Student: The target is a SPOR domain-containing protein from Flavobacterium: MNQSPKFEELLNEKRKVNSTLAINDGYKIQIFSGSSTDCKKQLNDFKKEYKELDGTIVFSSPQYKVYIGPFRSRLHAEGTLNKIKDKYPTSLLIKP

The starting minibinder is: SDEEEDELLEKIKELVDELEKYGVKTTVEIIEKSDGVYRVIVVLKPPGHEEEFAFEFPSKDNLEFLLEEAIDLLEEVLEIFEN

Here is the predicted structure of the unmutated complex.
Amino acid sequence: MNQSPKFEELLNEKRKVNSTLAINDGYKIQIFSGSSTDCKKQLNDFKKEYKELDGTIVFSSPQYKVYIGPFRSRLHAEGTLNKIKDKYPTSLLIKP
Amino acid sequence: SDEEEDELLEKIKELVDELEKYGVKTTVEIIEKSDGVYRVIVVLKPPGHEEEFAFEFPSKDNLEFLLEEAIDLLEEVLEIFEN
């Protein structure tokens, strides 16, 4: 079913909210996937050790995920991945 | 509080799961910057659309407020597809 006209009307009503587009051209490292509570704990624990890094919790069904970054370059992201891999062994490099 | 944040995040999961049942691909990004400012971005791809639509709320240091804004948006979108 095509809901495009109703959705376009909502966009018009929310245009001041939609004035900022999501910008995600940087490299990221996924360090965890799970519940919202577990993701918050993982990010909080990570940032205690790496206070200078930005972190992102993303929900995309069926789970929450924790990303670190964005990183300016692939070299920075890979360097960080190597540093954290022992403590966060399931970490994955995510390309833009 | 942490408990209130957890409840709001669970509500977001519920809303996204419902939207996915209608074919609305939905992603919610919650960015905590190193300076303590948050960004929340909702990305939607409704059925029948080639494009994704991104909504970002004005950044601030109050995560609960941003999560409530995201929930309000998600509820409005869900109403469109439920009816």

All structures and binding effects here are inferred by computation, not observed. What do binder mutations E56→D, E76→K and F81→I do?

Tutor: Predicted affinity is about the same. In the binder's second helix, E76 gives up its salt bridge to target K14, and position 81 loses target Q3. Strand residue 56 only grazes the target either way. These contacts seem dispensable.

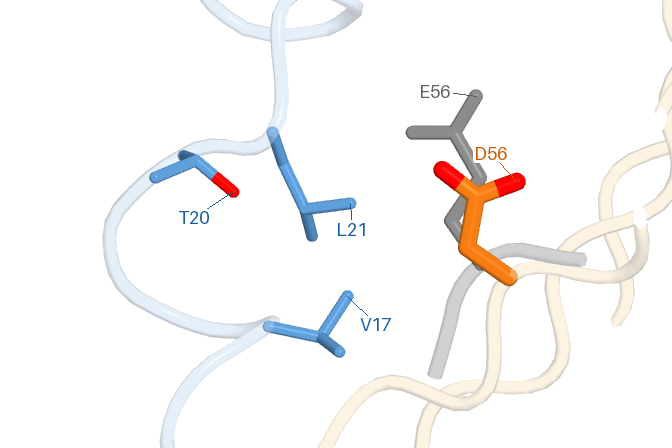
E56→D near target V17, T20 and L21, with the old side chain gray, the new one orange and target residues blue. Only one of the repeated predictions is pictured each time, with dashes for its possible hydrogen bonds; the text follows the consensus of the predictions, so the two can differ.

Student: And S34→R, P46→V and F55→L?

Tutor: This mutant is far less likely to bind, by the model, and has no reliable placement. In the reference, loop residues S34 and P46 meet target E52/D54 and F7 respectively, while strand residue F55 lies against target L11 and K14. No single mutation can be blamed.

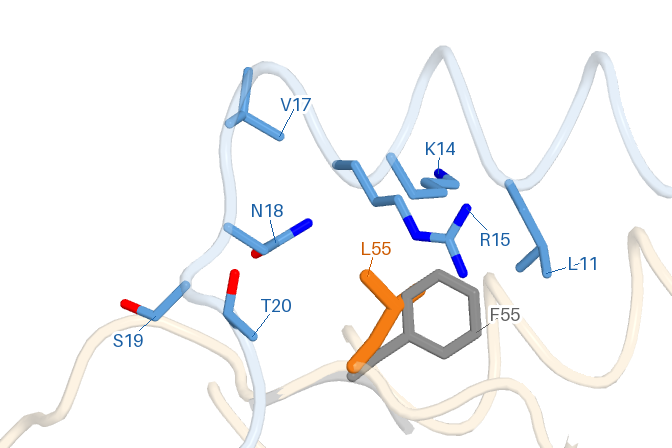
F55→L near target L11 and K14.

Student: What about L9→V, A54→L and F81→L?

Tutor: Predicted affinity falls sharply. In the first helix, the shorter V9 trades target S36, K40 and Y64 for F59. L54 reaches target I23, and L81 moves from Q3 to F7. Binder I30 also loses its packing on target I57, suggesting a disturbed fit.

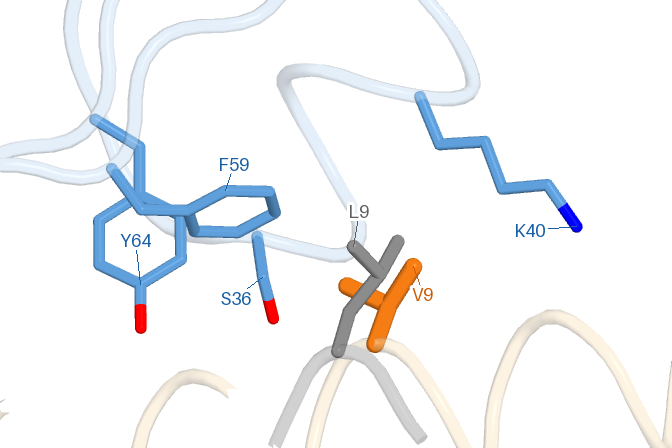
L9→V with target S36, K40, F59 and Y64.

Student: How do V16→D, K33→H and P47→M fare?

Tutor: They score below the reference. D16, in the first helix, adds a hydrogen bond to target S61 but puts a charge against hydrophobic F59, which may be costly. Strand residue 33 loses target K47 and D54, and loop residue M47 hardly makes contact.

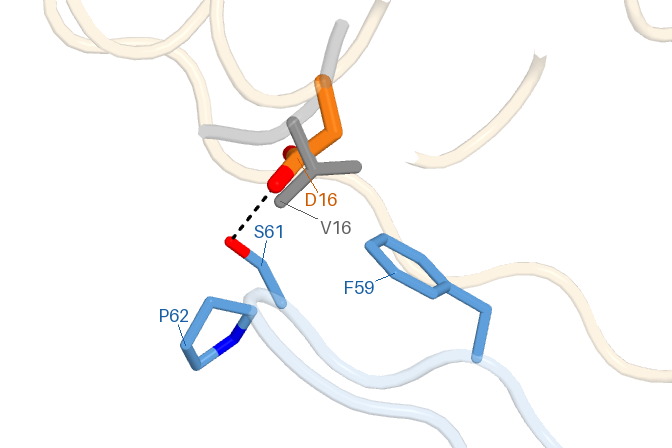
V16→D with target F59, S61 and P62.

Student: What does S34→G do alone?

Tutor: The modelled interaction gets much weaker. This loop loses target E52 and D54, and neighbouring binder E32 stops packing against target K47. Glycine's flexibility may loosen the loop in this background.

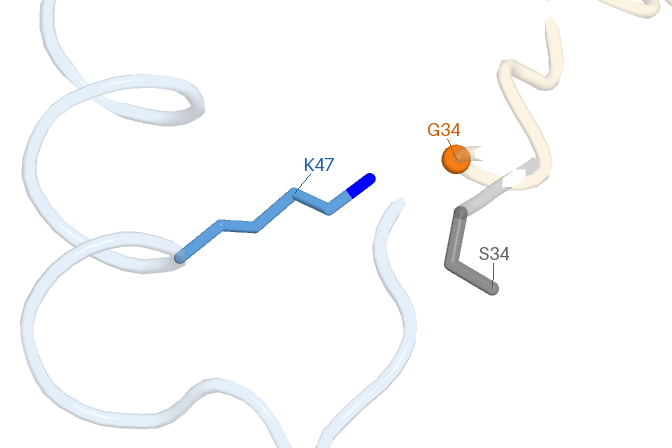
S34→G near target K47, with the old binder laid onto the new pose.

Student: And E32→I?

Tutor: Predicted affinity hardly moves. Isoleucine keeps the backbone hydrogen bond to target G55, still rests against K47 and adds L43. The acidic charge appears unnecessary at this strand position.

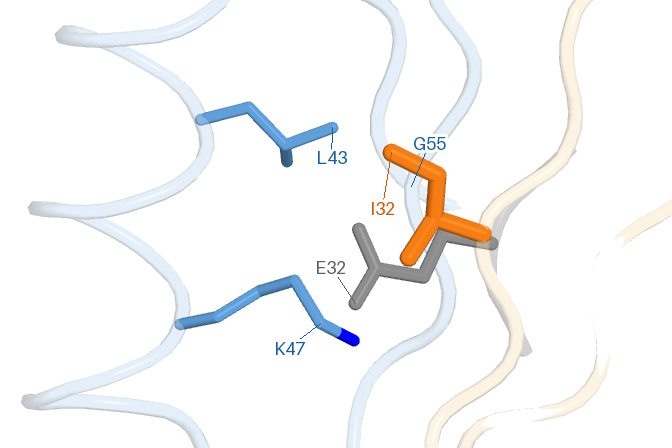
E32→I with target L43, K47 and G55.

Student: What about I30→P?

Tutor: Predicted affinity is far lower, with no trustworthy complex. I30, in the binder's first strand, packs against target I57 and pairs with its backbone. Proline lacks an amide hydrogen, so it probably breaks that pairing.

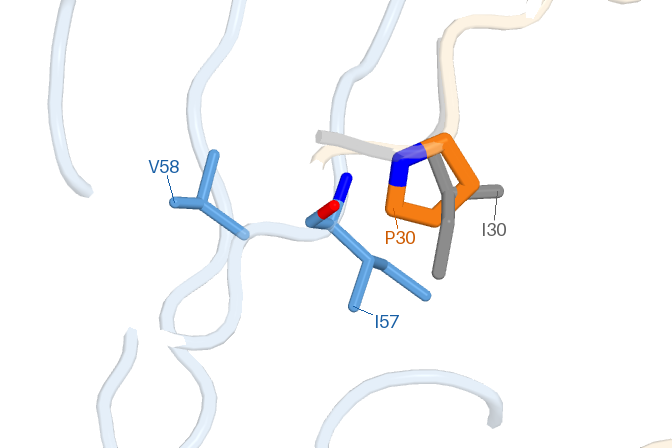
I30→P near target I57 and V58, with the mutant laid onto the reference pose.

Student: And E29→L, I30→E and E56→I?

Tutor: The mutant scores far below the reference, and its position is uncertain. E29 originally lies against target V58, while E56 is peripheral. Putting a charge where I30 meets target I57 is a plausible cause, though not isolated.

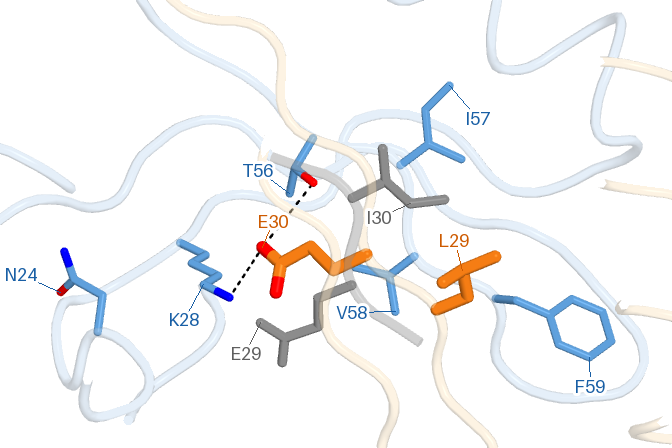
E29→L and I30→E near target T56, I57, V58 and F59.

Student: How about K13→I, S34→Y and A54→H?

Tutor: Binding becomes much less likely, by the model, which finds no convincing arrangement. In the reference, helix residue K13 leans on target F59, S34 holds D54, and A54 skims N18 and L21. Larger rings at 34 and 54 might crowd the interface.

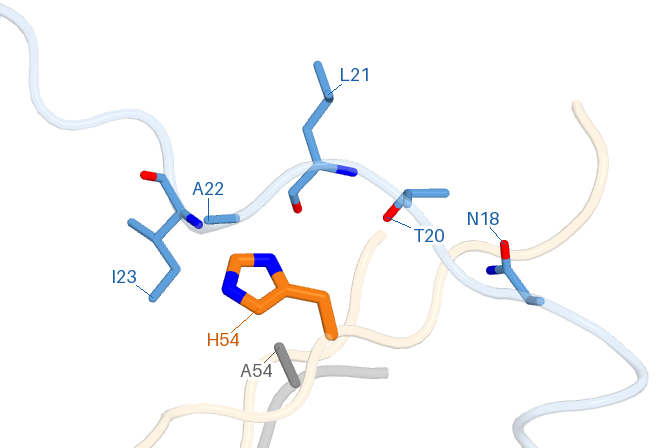
A54→H near target N18, L21 and I23.

Student: What happens with S34→M, L44→A and F81→D?

Tutor: Predicted affinity drops steeply, leaving no dependable pose. Besides changing the loop beside target D54, this removes hydrophobic side chains that meet target F7 and Q3, and that may also support the binder's fold.

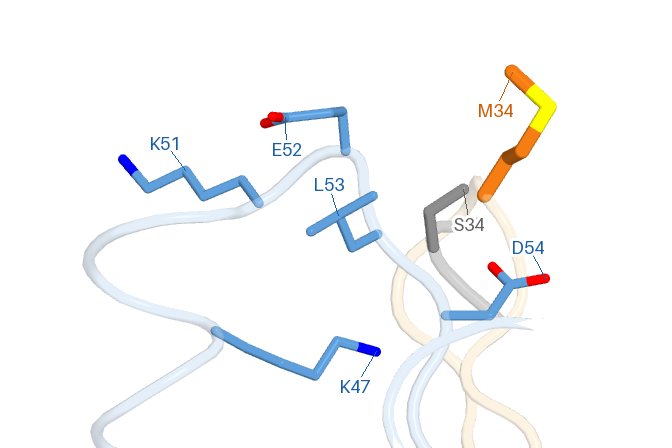
S34→M near target E52 and D54, with the mutant laid onto the reference pose.

Student: And K13→G?

Tutor: Predicted affinity rises, and this becomes the reference. Lysine's contact with target F59 gives way to a backbone hydrogen bond from G13 to target Y64, while binder L9, I12 and I30 close around F59. Removing the side chain seems to let the helix settle over that ring.

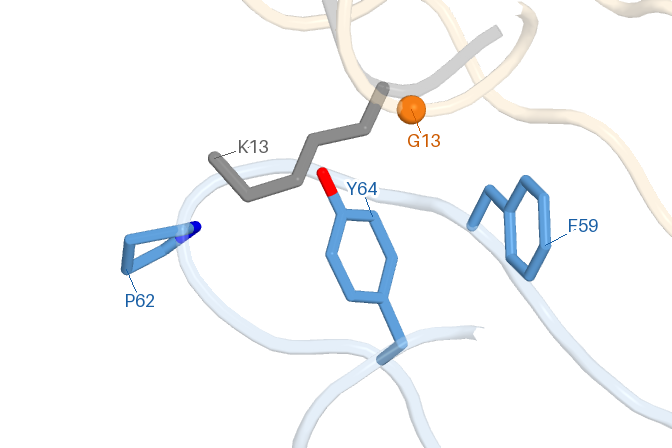
K13→G with target F59, P62 and Y64.

Student: From there, what about D2→F, F55→M and I80→T?

Tutor: The modelled interaction is much weaker. F2 cannot keep the salt bridge to target K40, M55 swaps target L11 and K14 for N18, and T80 brings a polar group against target F7 and L10. Binder L9 and I12 also leave target F59.

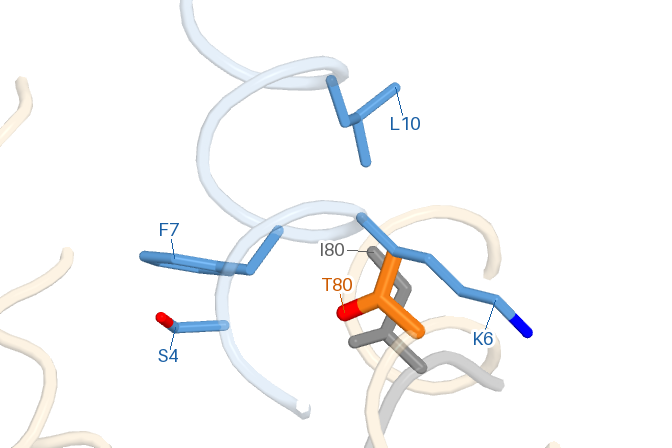
I80→T with target K6, F7 and L10.

Student: And E5→M, G13→L and I41→V?

Tutor: This scores far below the reference and cannot be placed with confidence. M5 removes the charge paired with target K40, and L13 refills the space beside target Y64. Either could matter, whereas strand residue I41 has no persistent target contact to lose.

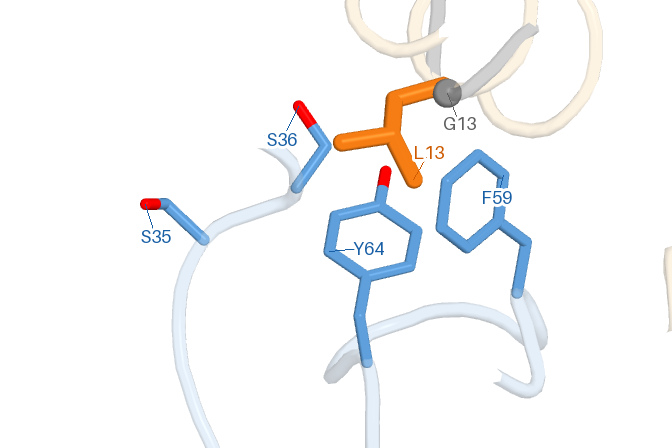
G13→L near target F59 and Y64, with the mutant laid onto the reference pose.

Student: What do I12→E, E29→D and E32→I do?

Tutor: Predicted affinity is much lower. Charged E12 largely withdraws from target F59, and binder V28 loses its backbone bond there. D29 trades target I23 for V58, and I32 trades K47 for L43. Since E32→I alone was neutral earlier, the other mutations are likelier causes.

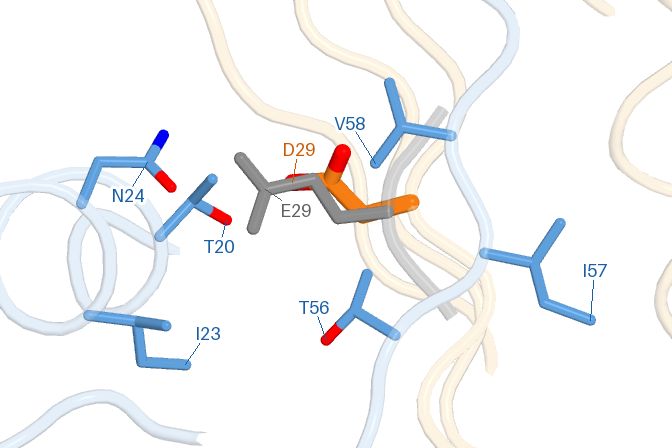
E29→D with target I23, T56 and V58.

Student: How about L9→Y, D17→M and E29→R?

Tutor: The mutant scores level with the reference. R29 gains a salt bridge to target D25 and hydrogen bonds to the A22 and I23 backbone. Y9 leaves target F59 but reaches S36, I57 and Y64, while M17 exchanges hydrogen bonds to target S61 and Y64 for packing on F59. Gains and losses may cancel.

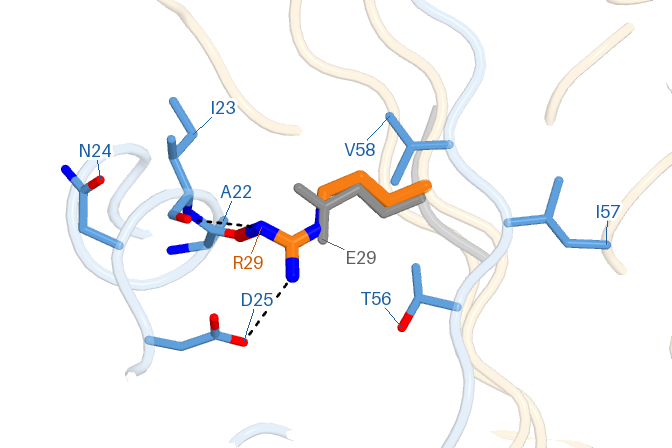
E29→R with target A22, I23, D25 and V58.

Student: And E20→R, V28→I and P46→L?

Tutor: Predicted affinity falls. Helix residue 20 switches from packing against target S61 to hydrogen bonding with it, I28 keeps the backbone bond to target F59, and L46 still meets target F7. The contacts don't explain the decline.

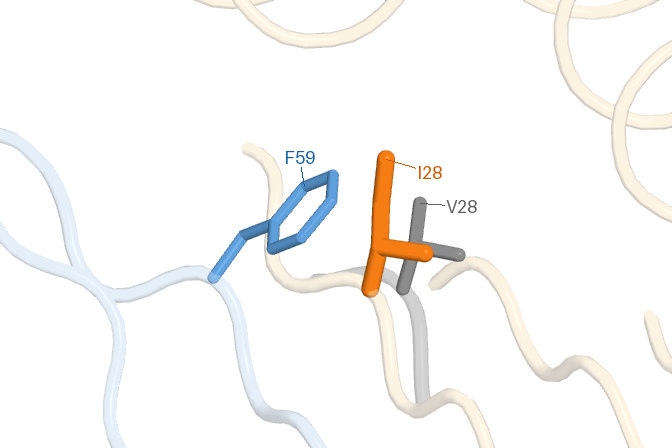
V28→I beside target F59.

Student: What about E5→D, I31→N and F53→S?

Tutor: It is about as likely to bind, by the model. D5 preserves the salt bridge to target K40, and strand residue N31 replaces packing on target T56 with hydrogen bonds to T56 and G55. S53 still touches target F7 and L11, and binder H49 joins that patch, perhaps compensating for the lost ring.

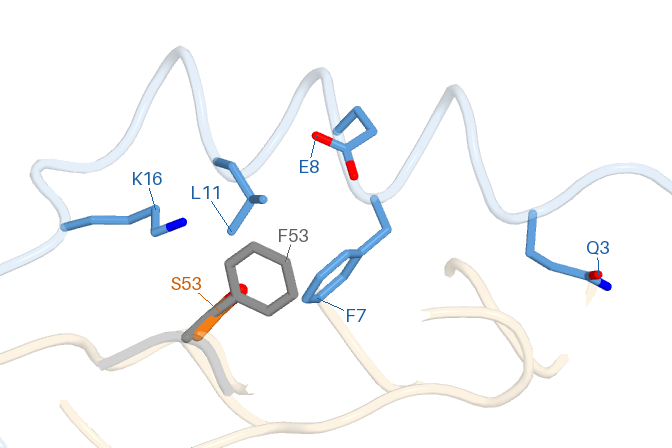
F53→S with target F7, E8 and L11.

Student: And I31→T, S34→G and H49→R?

Tutor: The modelled interaction gets stronger, making this the reference. T31 hydrogen bonds to target T56 instead of just packing, and loop residue R49 forms a salt bridge with target E8, which histidine only brushed. G34 loses target E52 but retains the backbone bond to D54, unlike in the earlier lone mutant, so its effect seems to depend on context. Binder A54 also pairs with the backbone of target V17. The credit cannot be divided.

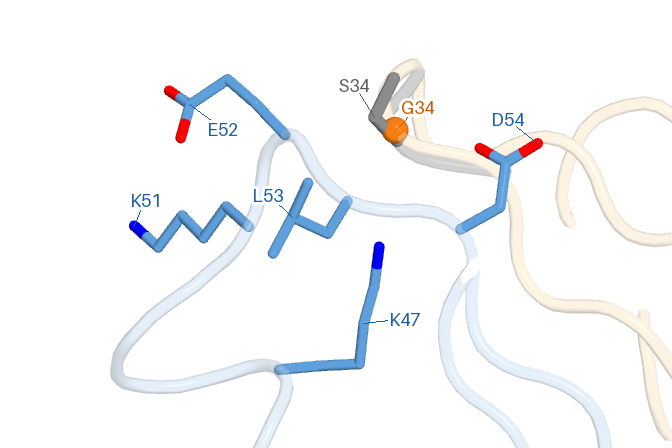
S34→G with target E52, L53 and D54.

Student: Which design comes out best overall?

Tutor: That one, carrying K13→G, I31→T, S34→G and H49→R. Its predicted affinity is far higher than the starting design's, with a confidently modelled interface: SDEEEDELLEKIGELVDELEKYGVKTTVEITEKGDGVYRVIVVLKPPGREEEFAFEFPSKDNLEFLLEEAIDLLEEVLEIFEN

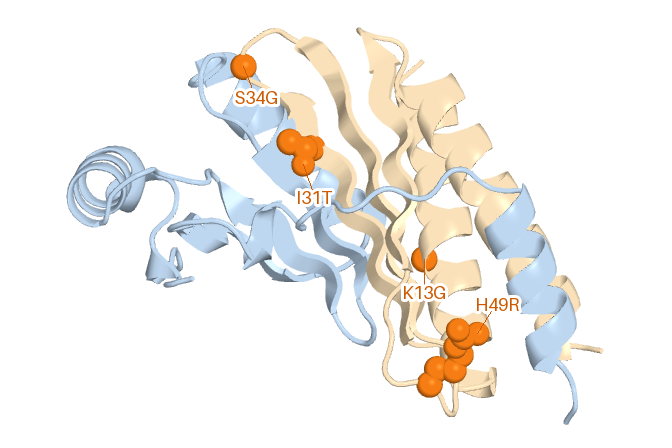
The final complex, with the target pale blue, the binder pale orange and side chains that differ from the start as orange spheres.

Student: What does this target want from a binder?

Tutor: The predictions favor a strand whose backbone, at binder 28, 30 and 32, pairs with target F59, I57 and G55. They favor hydrophobic side chains at binder 9, 12 and 30 around target F59, with glycine at 13 making room. Binder 44, 55 and 80 appear best kept hydrophobic against target F7, L10 and L11, while 32 and 53 tolerate change.

Around these patches, the best design places an acid at 5 for target K40, a small hydrogen-bonding residue at 31 for target T56, and arginine at 49 for target E8, though none is tested alone.

The predictions argue against proline at 30 and, less directly, against charges at 12, 16 or 30 and bulk at 13 or 34. Glycine at 34 calls for caution, since it succeeds only alongside other mutations, with the bond to target D54 intact.